Antibody changes at the NapD interface

A lysine on a strand of NapD, a bacterial chaperone, met the starting antibody's light chain through both a salt bridge and hydrogen bonds. Around it lay a mostly strand-built site mixing hydrophobic and acidic side chains. All structures and effects described here came from computer prediction, and none was measured.

Target: MVVSGLLVNTLPEKLEQVKKELGTIKGVEINSVVDDYKIIVIIESKTVEEEVAVSKEIAAMDGVLGINLAYHHFEENEADD

Starting antibody Fv: VH: QVQLVQSGAEVKKPGASVKVSCKASGYTFTDYSISWVRQAPGQGLEWMGVIFYDGKTKYAQKLQGRVTMTTDTSTSTAYMELRSLRSDDTAVYYCARDSGLGPDVWGQGTTVTVSS VL: DIQMTQSPSSLSASVGDRVTITCRASEDVLLVLSWYQQKPGKAPKLLIYAASKLQTGVPSRFSGSGSGTDFTLTISSLQPEDFATYYCQQDLKGTTFGQGTKLEIK

In silico complex, binder last:
Amino acid sequence: MVVSGLLVNTLPEKLEQVKKELGTIKGVEINSVVDDYKIIVIIESKTVEEEVAVSKEIAAMDGVLGINLAYHHFEENEADD
Amino acid sequence: QVQLVQSGAEVKKPGASVKVSCKASGYTFTDYSISWVRQAPGQGLEWMGVIFYDGKTKYAQKLQGRVTMTTDTSTSTAYMELRSLRSDDTAVYYCARDSGLGPDVWGQGTTVTVSS
Amino acid sequence: DIQMTQSPSSLSASVGDRVTITCRASEDVLLVLSWYQQKPGKAPKLLIYAASKLQTGVPSRFSGSGSGTDFTLTISSLQPEDFATYYCQQDLKGTTFGQGTKLEIK
């Protein structure tokens, strides 16, 4: 299980469009919006390869200028603690 | 080769305006924003703002009302205009392209001197 | 505004030394922190992004670590060309630079 956070830089006019498109991707959750053009998203996936694929899809969206790693977390077990 | 080339040095009097140009080449201009950063003599870097290719801007709070950033996509050129110049606006002004990872390729800098 | 405070403000070291420079944010900036190198009369050069990721073309003796509010840039074996001023930068909420750390030859 891989959990990572991305800072998604958008064109300000495309912010709502990008938010809508992010909501269509499995394993992606919008955490918050910063400065009216940056979106923090959480990606949860089974493998690093799947996380990279999701990140690539986000980076290619219309209105996304770039992405930056904002948070990185690996879960080594799935027990609630 | 990715390159940002800025206009030449300027000497201005207090109260005047300055407009610095930043011509981009070697990449798709509309894929990146342009940030402007200045550096007063002997001082650190100060972010001024960012302009997106669609003309939207975000400015540093302390420069609101005095700065205007624009682009001309037909010439791949960004502009920064600072008005009502004061002596503490003396600095080197940099443009830099930004993909969301922070400024990665910087122009050579434009020295603006504000003196009586 | 998020304030970025670097330590030390200046540092003298010899070629071959291991050097560390720290950067502290006034608020949590997650991993959204970059390091820049600037030589006199030159534009800054990006070294590290996302706290620890090495920019293309940057020598492997540079490394970054940290998250949240405390970050470190390390040069494992100082070279003559590494004498410069180093800046950290957060880009999470607005954009702010640290005040710089000047690295001088001893």

Numbering runs sequentially along each chain, without an antibody numbering scheme. Antibody residues are marked heavy-chain or light-chain. Each round altered the incumbent, the best design so far, and was compared with it.

Round 1. Light-chain glycine 94 to isoleucine changed a CDR-L3 residue whose backbone hydrogen-bonded to target Asp35. The modelled interface deteriorated. Isoleucine kept that bond and packed against Asp35, but a backbone bond to target Lys38 shifted from light-chain Leu92 to Lys93. The loop may need glycine's flexibility, so the starting design remained the incumbent.

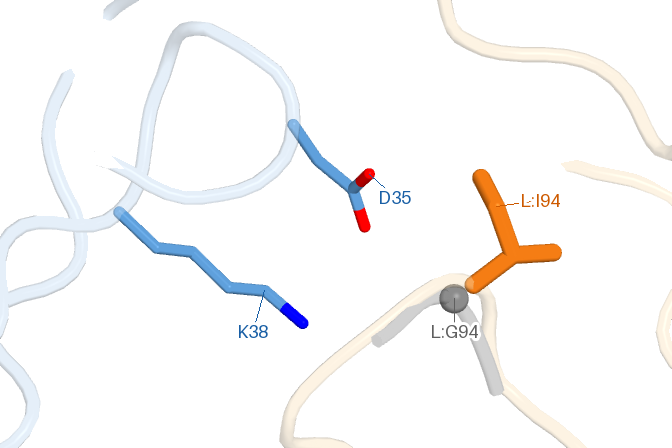
Light-chain glycine 94 to isoleucine beside target Asp35 and Lys38, with old side chains gray, new ones orange and target residues blue. Throughout, dashed lines are the polar contacts of just the one model drawn; the text goes by what most predictions agree on, which may be fewer bonds.

Round 2. Heavy-chain serine 33 to threonine, phenylalanine 52 to leucine and glycine 100 to glutamate came together. Ser33 had grazed target Leu65, Phe52 had packed against Leu11, Pro12, Tyr37 and Leu65, and the Gly100 backbone had bonded to Asn9. A large predicted loss followed, with no reliable pose. Leucine might fit that hydrophobic patch less well than phenylalanine, though no change was isolated.

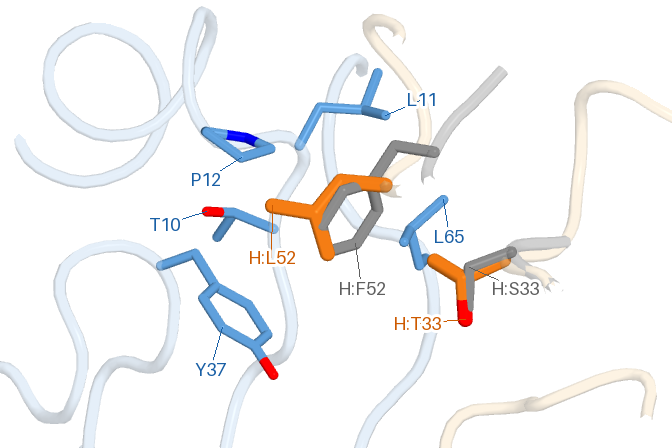
Heavy-chain Leu52 and Thr33 overlaid on the incumbent's pose, near target Leu11, Pro12, Tyr37 and Leu65.

Round 3. Heavy-chain tyrosine 53 to isoleucine was paired with light-chain glycine 94 to serine. The tyrosine had rested on target Leu11, and the glycine had bonded to Asp35. This was a poorer predicted binder, and its placement was uncertain. Lost aromatic packing or a stiffer CDR-L3 could have been responsible.

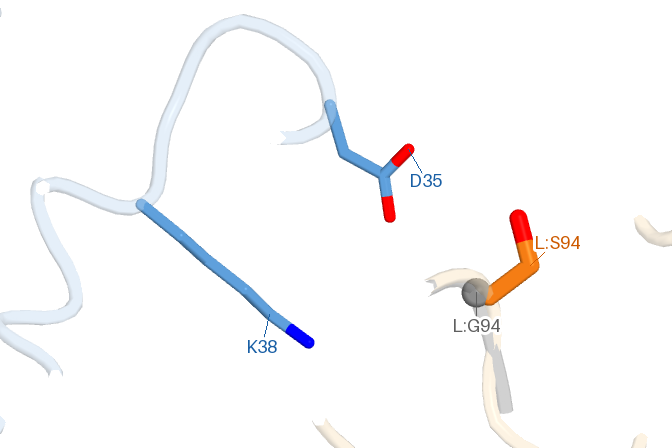
Light-chain glycine 94 to serine, with target Asp35 and Lys38.

Round 4. Heavy-chain lysine 56 to asparagine and light-chain valine 32 to tyrosine replaced residues lying against target Pro12 and against Leu7 and Ala70, respectively. The modelled interface deteriorated sharply and could not be confidently posed. Tyrosine may have overfilled the valine's space, although the asparagine could also have contributed.

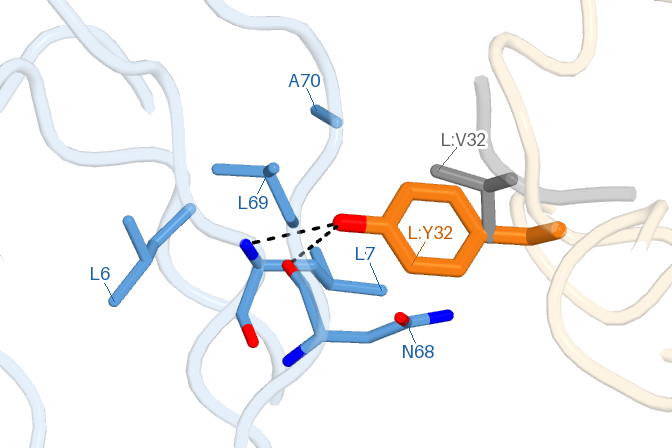
Light-chain valine 32 to tyrosine, near target Leu7, Asn68 and Ala70.

Round 5. Light-chain tyrosine 49 to histidine altered a framework residue with no consistent target contact. Predicted binding was essentially unchanged. Histidine only brushed target Asn68, suggesting a peripheral position, and the change was not kept.

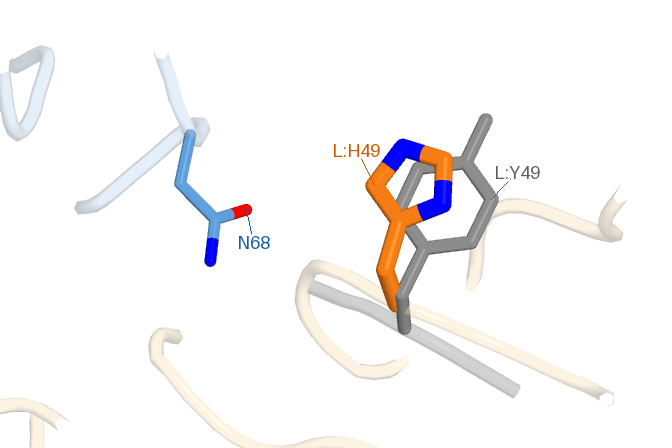
Light-chain tyrosine 49 to histidine, with target Asn68.

Round 6. Heavy-chain valine 50 to tryptophan enlarged a CDR-H2 residue that had lightly touched target Tyr37. The variant was a much poorer predicted binder, lacking a dependable pose. As the only change, tryptophan accounted for the loss, probably because its bulky rings had too little room.

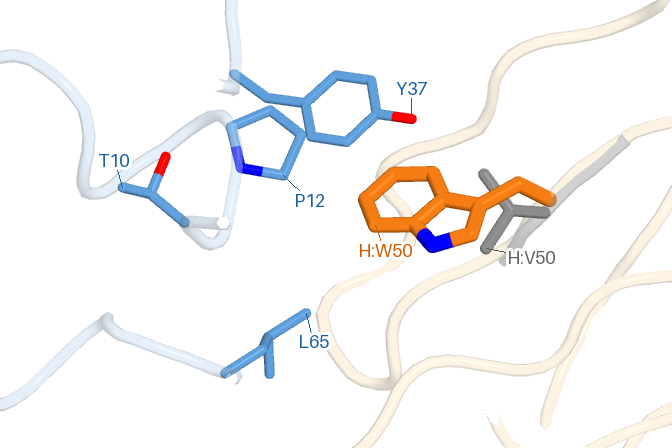
Heavy-chain Trp50 overlaid on the incumbent's pose, near target Pro12, Tyr37 and Leu65.

Round 7. Light-chain aspartate 91 to glutamate lengthened the residue that held target Lys38 by a salt bridge and a backbone hydrogen bond. The modelled interface improved, and this became the incumbent. Glu91 kept the backbone bond but lost the salt bridge, while the heavy-chain Gly100 backbone switched from target Asn9 to Asn68. The antibody may have settled differently, but these contacts did not clearly explain the gain.

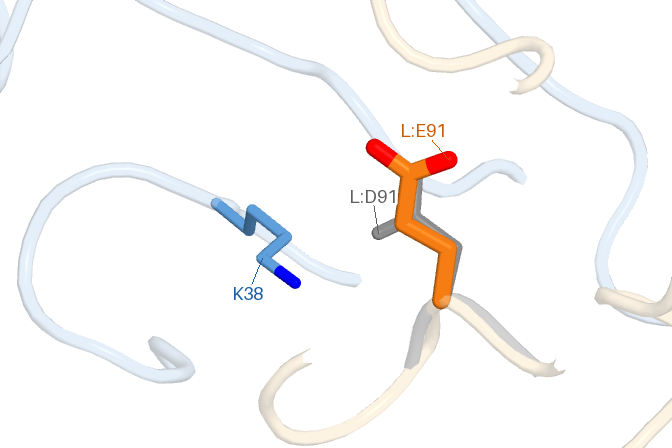
Light-chain aspartate 91 to glutamate, with target Lys38.

Round 8. Heavy-chain aspartate 54 to phenylalanine accompanied light-chain leucine 31 to isoleucine and leucine 92 to tyrosine. Asp54 had sat near the like-charged target Glu13. Leu31 had covered target Leu69, Ala70 and Tyr71, bonding backbone to backbone with Ala70, and Leu92 had packed against Leu7 and bonded to Lys38. The predicted loss was large, and no trustworthy pose emerged. Disturbed packing may have outweighed any relief of charge repulsion.

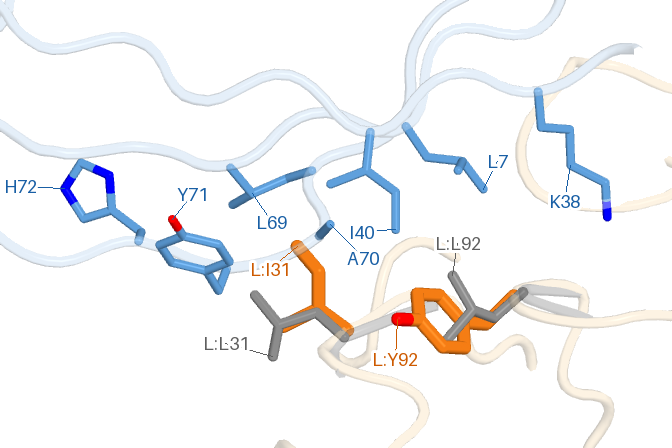
Light-chain Tyr92 and Ile31 overlaid on the incumbent's pose, near target Leu7, Lys38, Ala70 and Tyr71.

Round 9. Heavy-chain phenylalanine 52 to glutamate joined light-chain leucine 31 to isoleucine and leucine 92 to tryptophan. The old residues had packed around target Leu11, Ala70 and Leu7, respectively. The modelled interface deteriorated severely, leaving the pose unresolved. Charge on a hydrophobic patch and extra bulk beside Leu7 were both plausible causes.

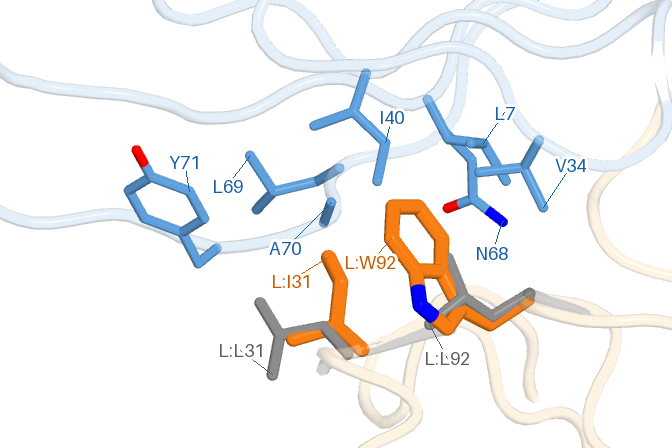
Light-chain Ile31 and Trp92 overlaid on the incumbent's pose, near target Leu7, Val34, Ala70 and Tyr71.

Round 10. Heavy-chain tyrosine 53 to arginine and light-chain leucine 31 to valine changed the partners of target Leu11 and of Leu69 through Tyr71. The outcome was a predicted loss. Both new residues kept those contacts, and Val31 also reached target His72, but heavy-chain Gly100 lost its bond to Asn68. That bond may have mattered, or the replacements may have fitted less snugly.

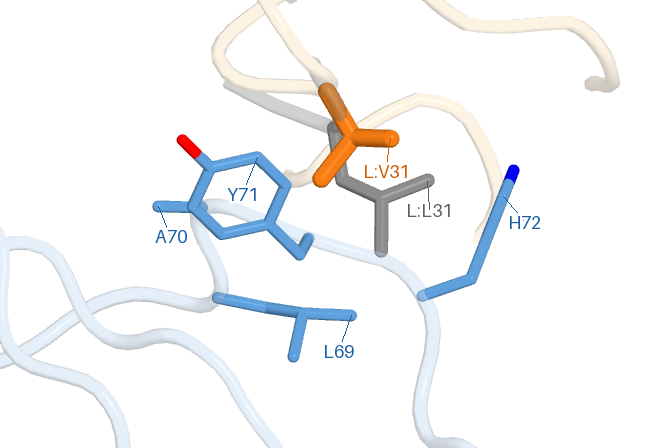
Light-chain leucine 31 to valine, with target Leu69, Ala70, Tyr71 and His72.

Round 11. Light-chain lysine 53 to alanine, glutamate 91 to aspartate and glycine 94 to tryptophan were combined. Lys53 had made no lasting contact, while the Glu91 and Gly94 backbones had bonded to target Lys38 and Asp35. This was a far poorer predicted binder, with no settled pose. Undoing round 7 and crowding the glycine's position probably both hurt.

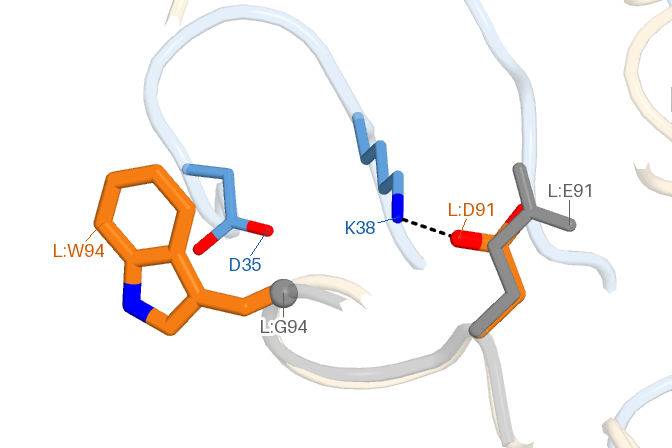
Light-chain glycine 94 to tryptophan and glutamate 91 to aspartate, with target Asp35 and Lys38.

Round 12. Heavy-chain phenylalanine 52 to tryptophan came with light-chain leucine 30 to valine. Phe52 had occupied the patch formed by target Leu11, Pro12, Tyr37 and Leu65, and Leu30 had touched Ala70. A steep predicted loss left the binding mode uncertain. The patch may suit phenylalanine's shape specifically, though the valine's share was unknown.

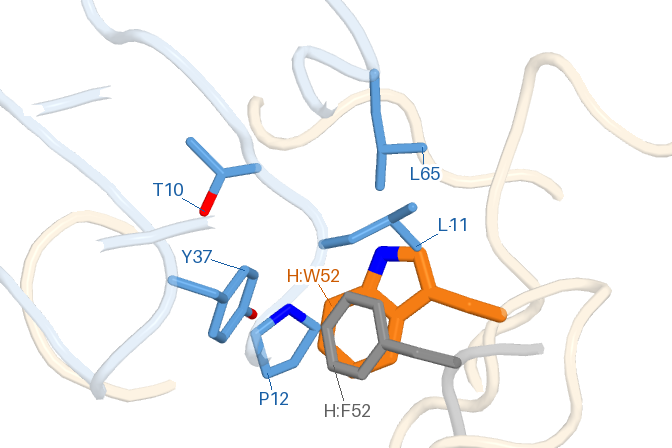
Heavy-chain phenylalanine 52 to tryptophan, near target Leu11, Pro12, Tyr37 and Leu65.

Round 13. Heavy-chain threonine 30 to tyrosine and glycine 100 to asparagine were made alongside light-chain valine 32 to tyrosine. Thr30 had skimmed target Leu65, Gly100 had bonded to Asn68, and Val32 had packed against Leu7 and Ala70. The modelled interface deteriorated greatly, without a credible pose. Every change added bulk, so crowding was a reasonable guess.

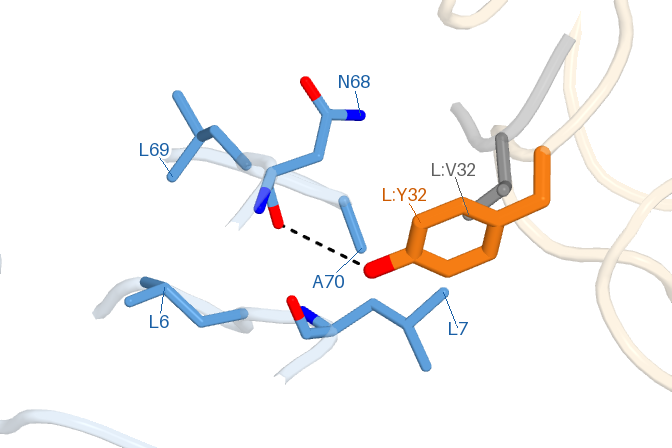
Light-chain valine 32 to tyrosine, with target Leu7, Leu69 and Ala70.

Round 14. Heavy-chain tyrosine 53 to histidine and light-chain leucine 31 to proline replaced the residue on target Leu11 and the one backbone-bonded to Ala70. The pair made a much poorer predicted binder that could not be reliably placed. Proline lacks an amide hydrogen and restricts the backbone, which may have disrupted the Ala70 pairing; histidine was not tested alone.

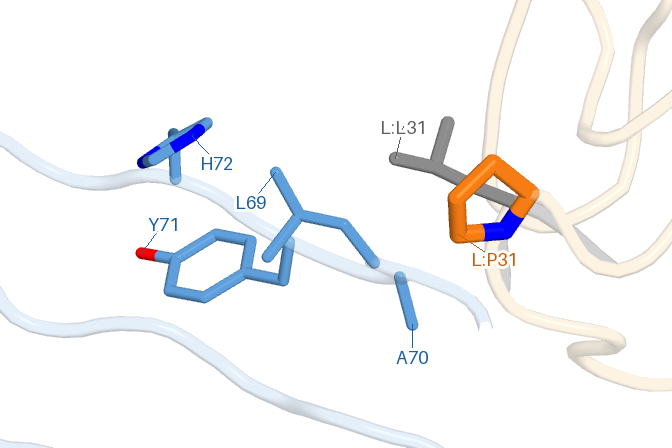
Light-chain leucine 31 to proline, with target Leu69, Ala70, Tyr71 and His72.

Round 15. Heavy-chain serine 99 to asparagine and leucine 101 to glutamate altered CDR-H3 residues then resting on target Leu65 and Asn68. A predicted gain made this the incumbent. Asn99 touched both Leu65 and Gly66, and Glu101 stayed against Asn68. Polar side chains may suit this stretch of strand, though neither change could be credited separately.

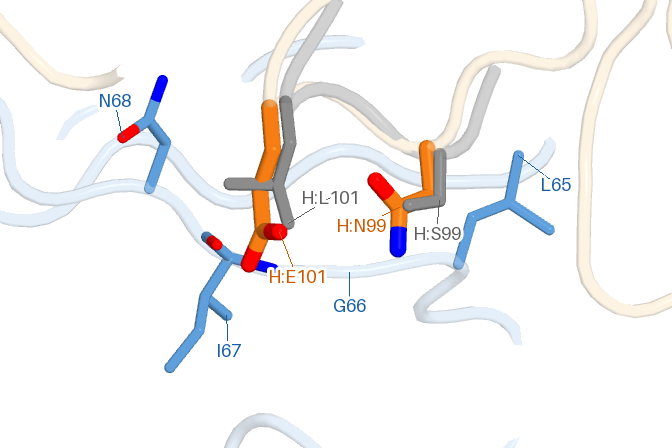
Heavy-chain serine 99 to asparagine and leucine 101 to glutamate, with target Leu65 through Asn68.

Round 16. Heavy-chain serine 33 to glycine and light-chain valine 32 to threonine changed a faint contact with target Leu65 and the packing on Leu7 and Ala70. The predicted loss was severe, and the pose became doubtful. Threonine resembles valine in shape, so its hydroxyl may have been unwelcome on this nonpolar surface; glycine might also have loosened CDR-H1.

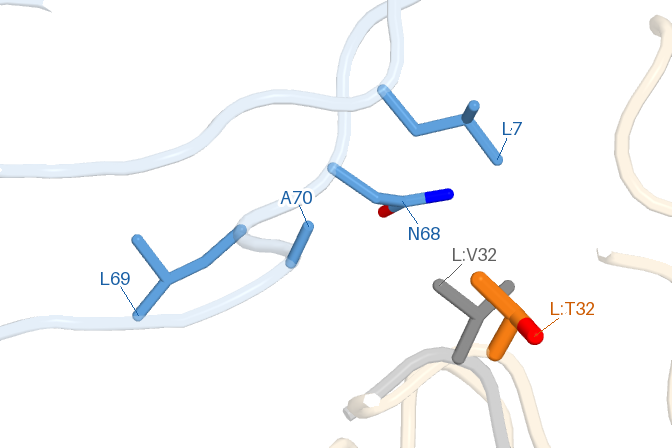
Light-chain valine 32 to threonine, near target Leu7, Asn68 and Ala70.

Round 17. Heavy-chain lysine 56 to serine and lysine 58 to arginine came with light-chain tyrosine 49 to arginine. Lys56 had touched target Pro12. Lys58 had bonded to the target Asp35 backbone, salt-bridged Asp36 and packed against Tyr37, while Tyr49 had grazed Asn68. The modelled interface improved, and all the changes were kept. Ser56 stayed on Pro12, Arg58 retained only the Tyr37 packing, and Arg49 made no stable contact. Heavy-chain Asp54 gained a bond to the target Glu13 backbone, and heavy-chain Glu101 packed against Ile67, perhaps offsetting the lost polar contacts.

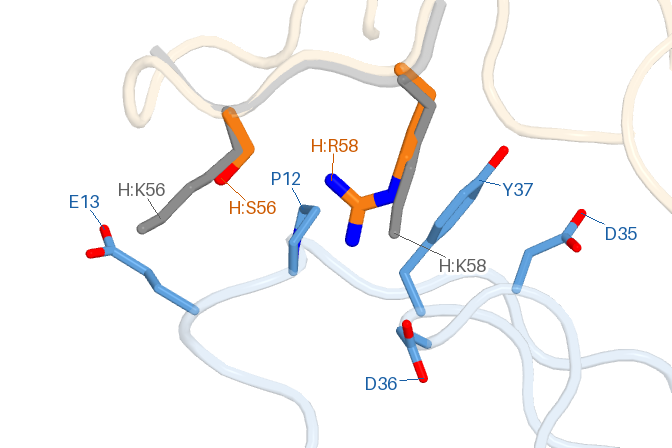
Heavy-chain lysine 58 to arginine and lysine 56 to serine, with target Pro12, Glu13, Asp35, Asp36 and Tyr37.

The round 17 design was the best overall, a far better predicted binder than the start, with a confidently modelled interface. It carried heavy-chain Ser56, Arg58, Asn99 and Glu101, and light-chain Arg49 and Glu91.

Final antibody Fv: VH: QVQLVQSGAEVKKPGASVKVSCKASGYTFTDYSISWVRQAPGQGLEWMGVIFYDGSTRYAQKLQGRVTMTTDTSTSTAYMELRSLRSDDTAVYYCARDNGEGPDVWGQGTTVTVSS VL: DIQMTQSPSSLSASVGDRVTITCRASEDVLLVLSWYQQKPGKAPKLLIRAASKLQTGVPSRFSGSGSGTDFTLTISSLQPEDFATYYCQQELKGTTFGQGTKLEIK

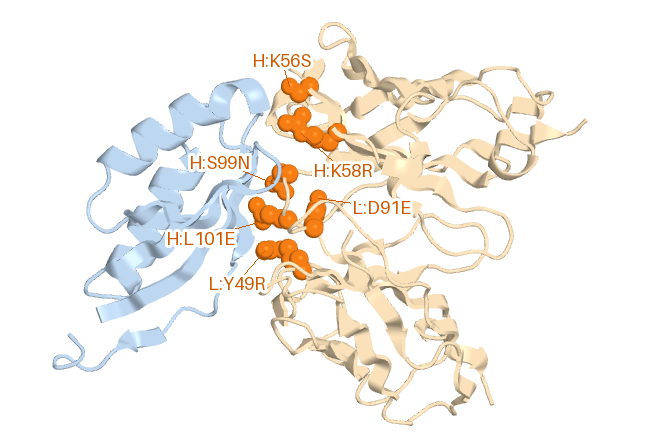
The final complex, with the target pale blue, the antibody pale orange and side chains differing from the start as orange spheres.

The predictions favored hydrophobic packing from both chains. Heavy-chain Phe52 covered target Leu11, Pro12, Tyr37 and Leu65, with aromatic Tyr53 beside it. Aliphatic light-chain Leu30 and Leu31 lay around target Ala70 and Tyr71, and Val32 and Leu92 met Leu7. Every variant replacing any of these fared worse, though always with other changes present.

The favored polar contacts relied on backbones: light-chain Glu91 and Leu92 to target Lys38, light-chain Gly94 to Asp35, light-chain Leu31 to Ala70, and heavy-chain Gly100 to Asn68. Polar heavy-chain Asn99 and Glu101 suited the strand from target Leu65 to Asn68, where Glu101 finally bonded to the Ile67 backbone. Both starting salt bridges proved dispensable. The predictions argued most directly against bulk at heavy-chain 50 and light-chain 94, and more tentatively against replacing heavy-chain Gly100 or putting aromatics at light-chain 32 and 92.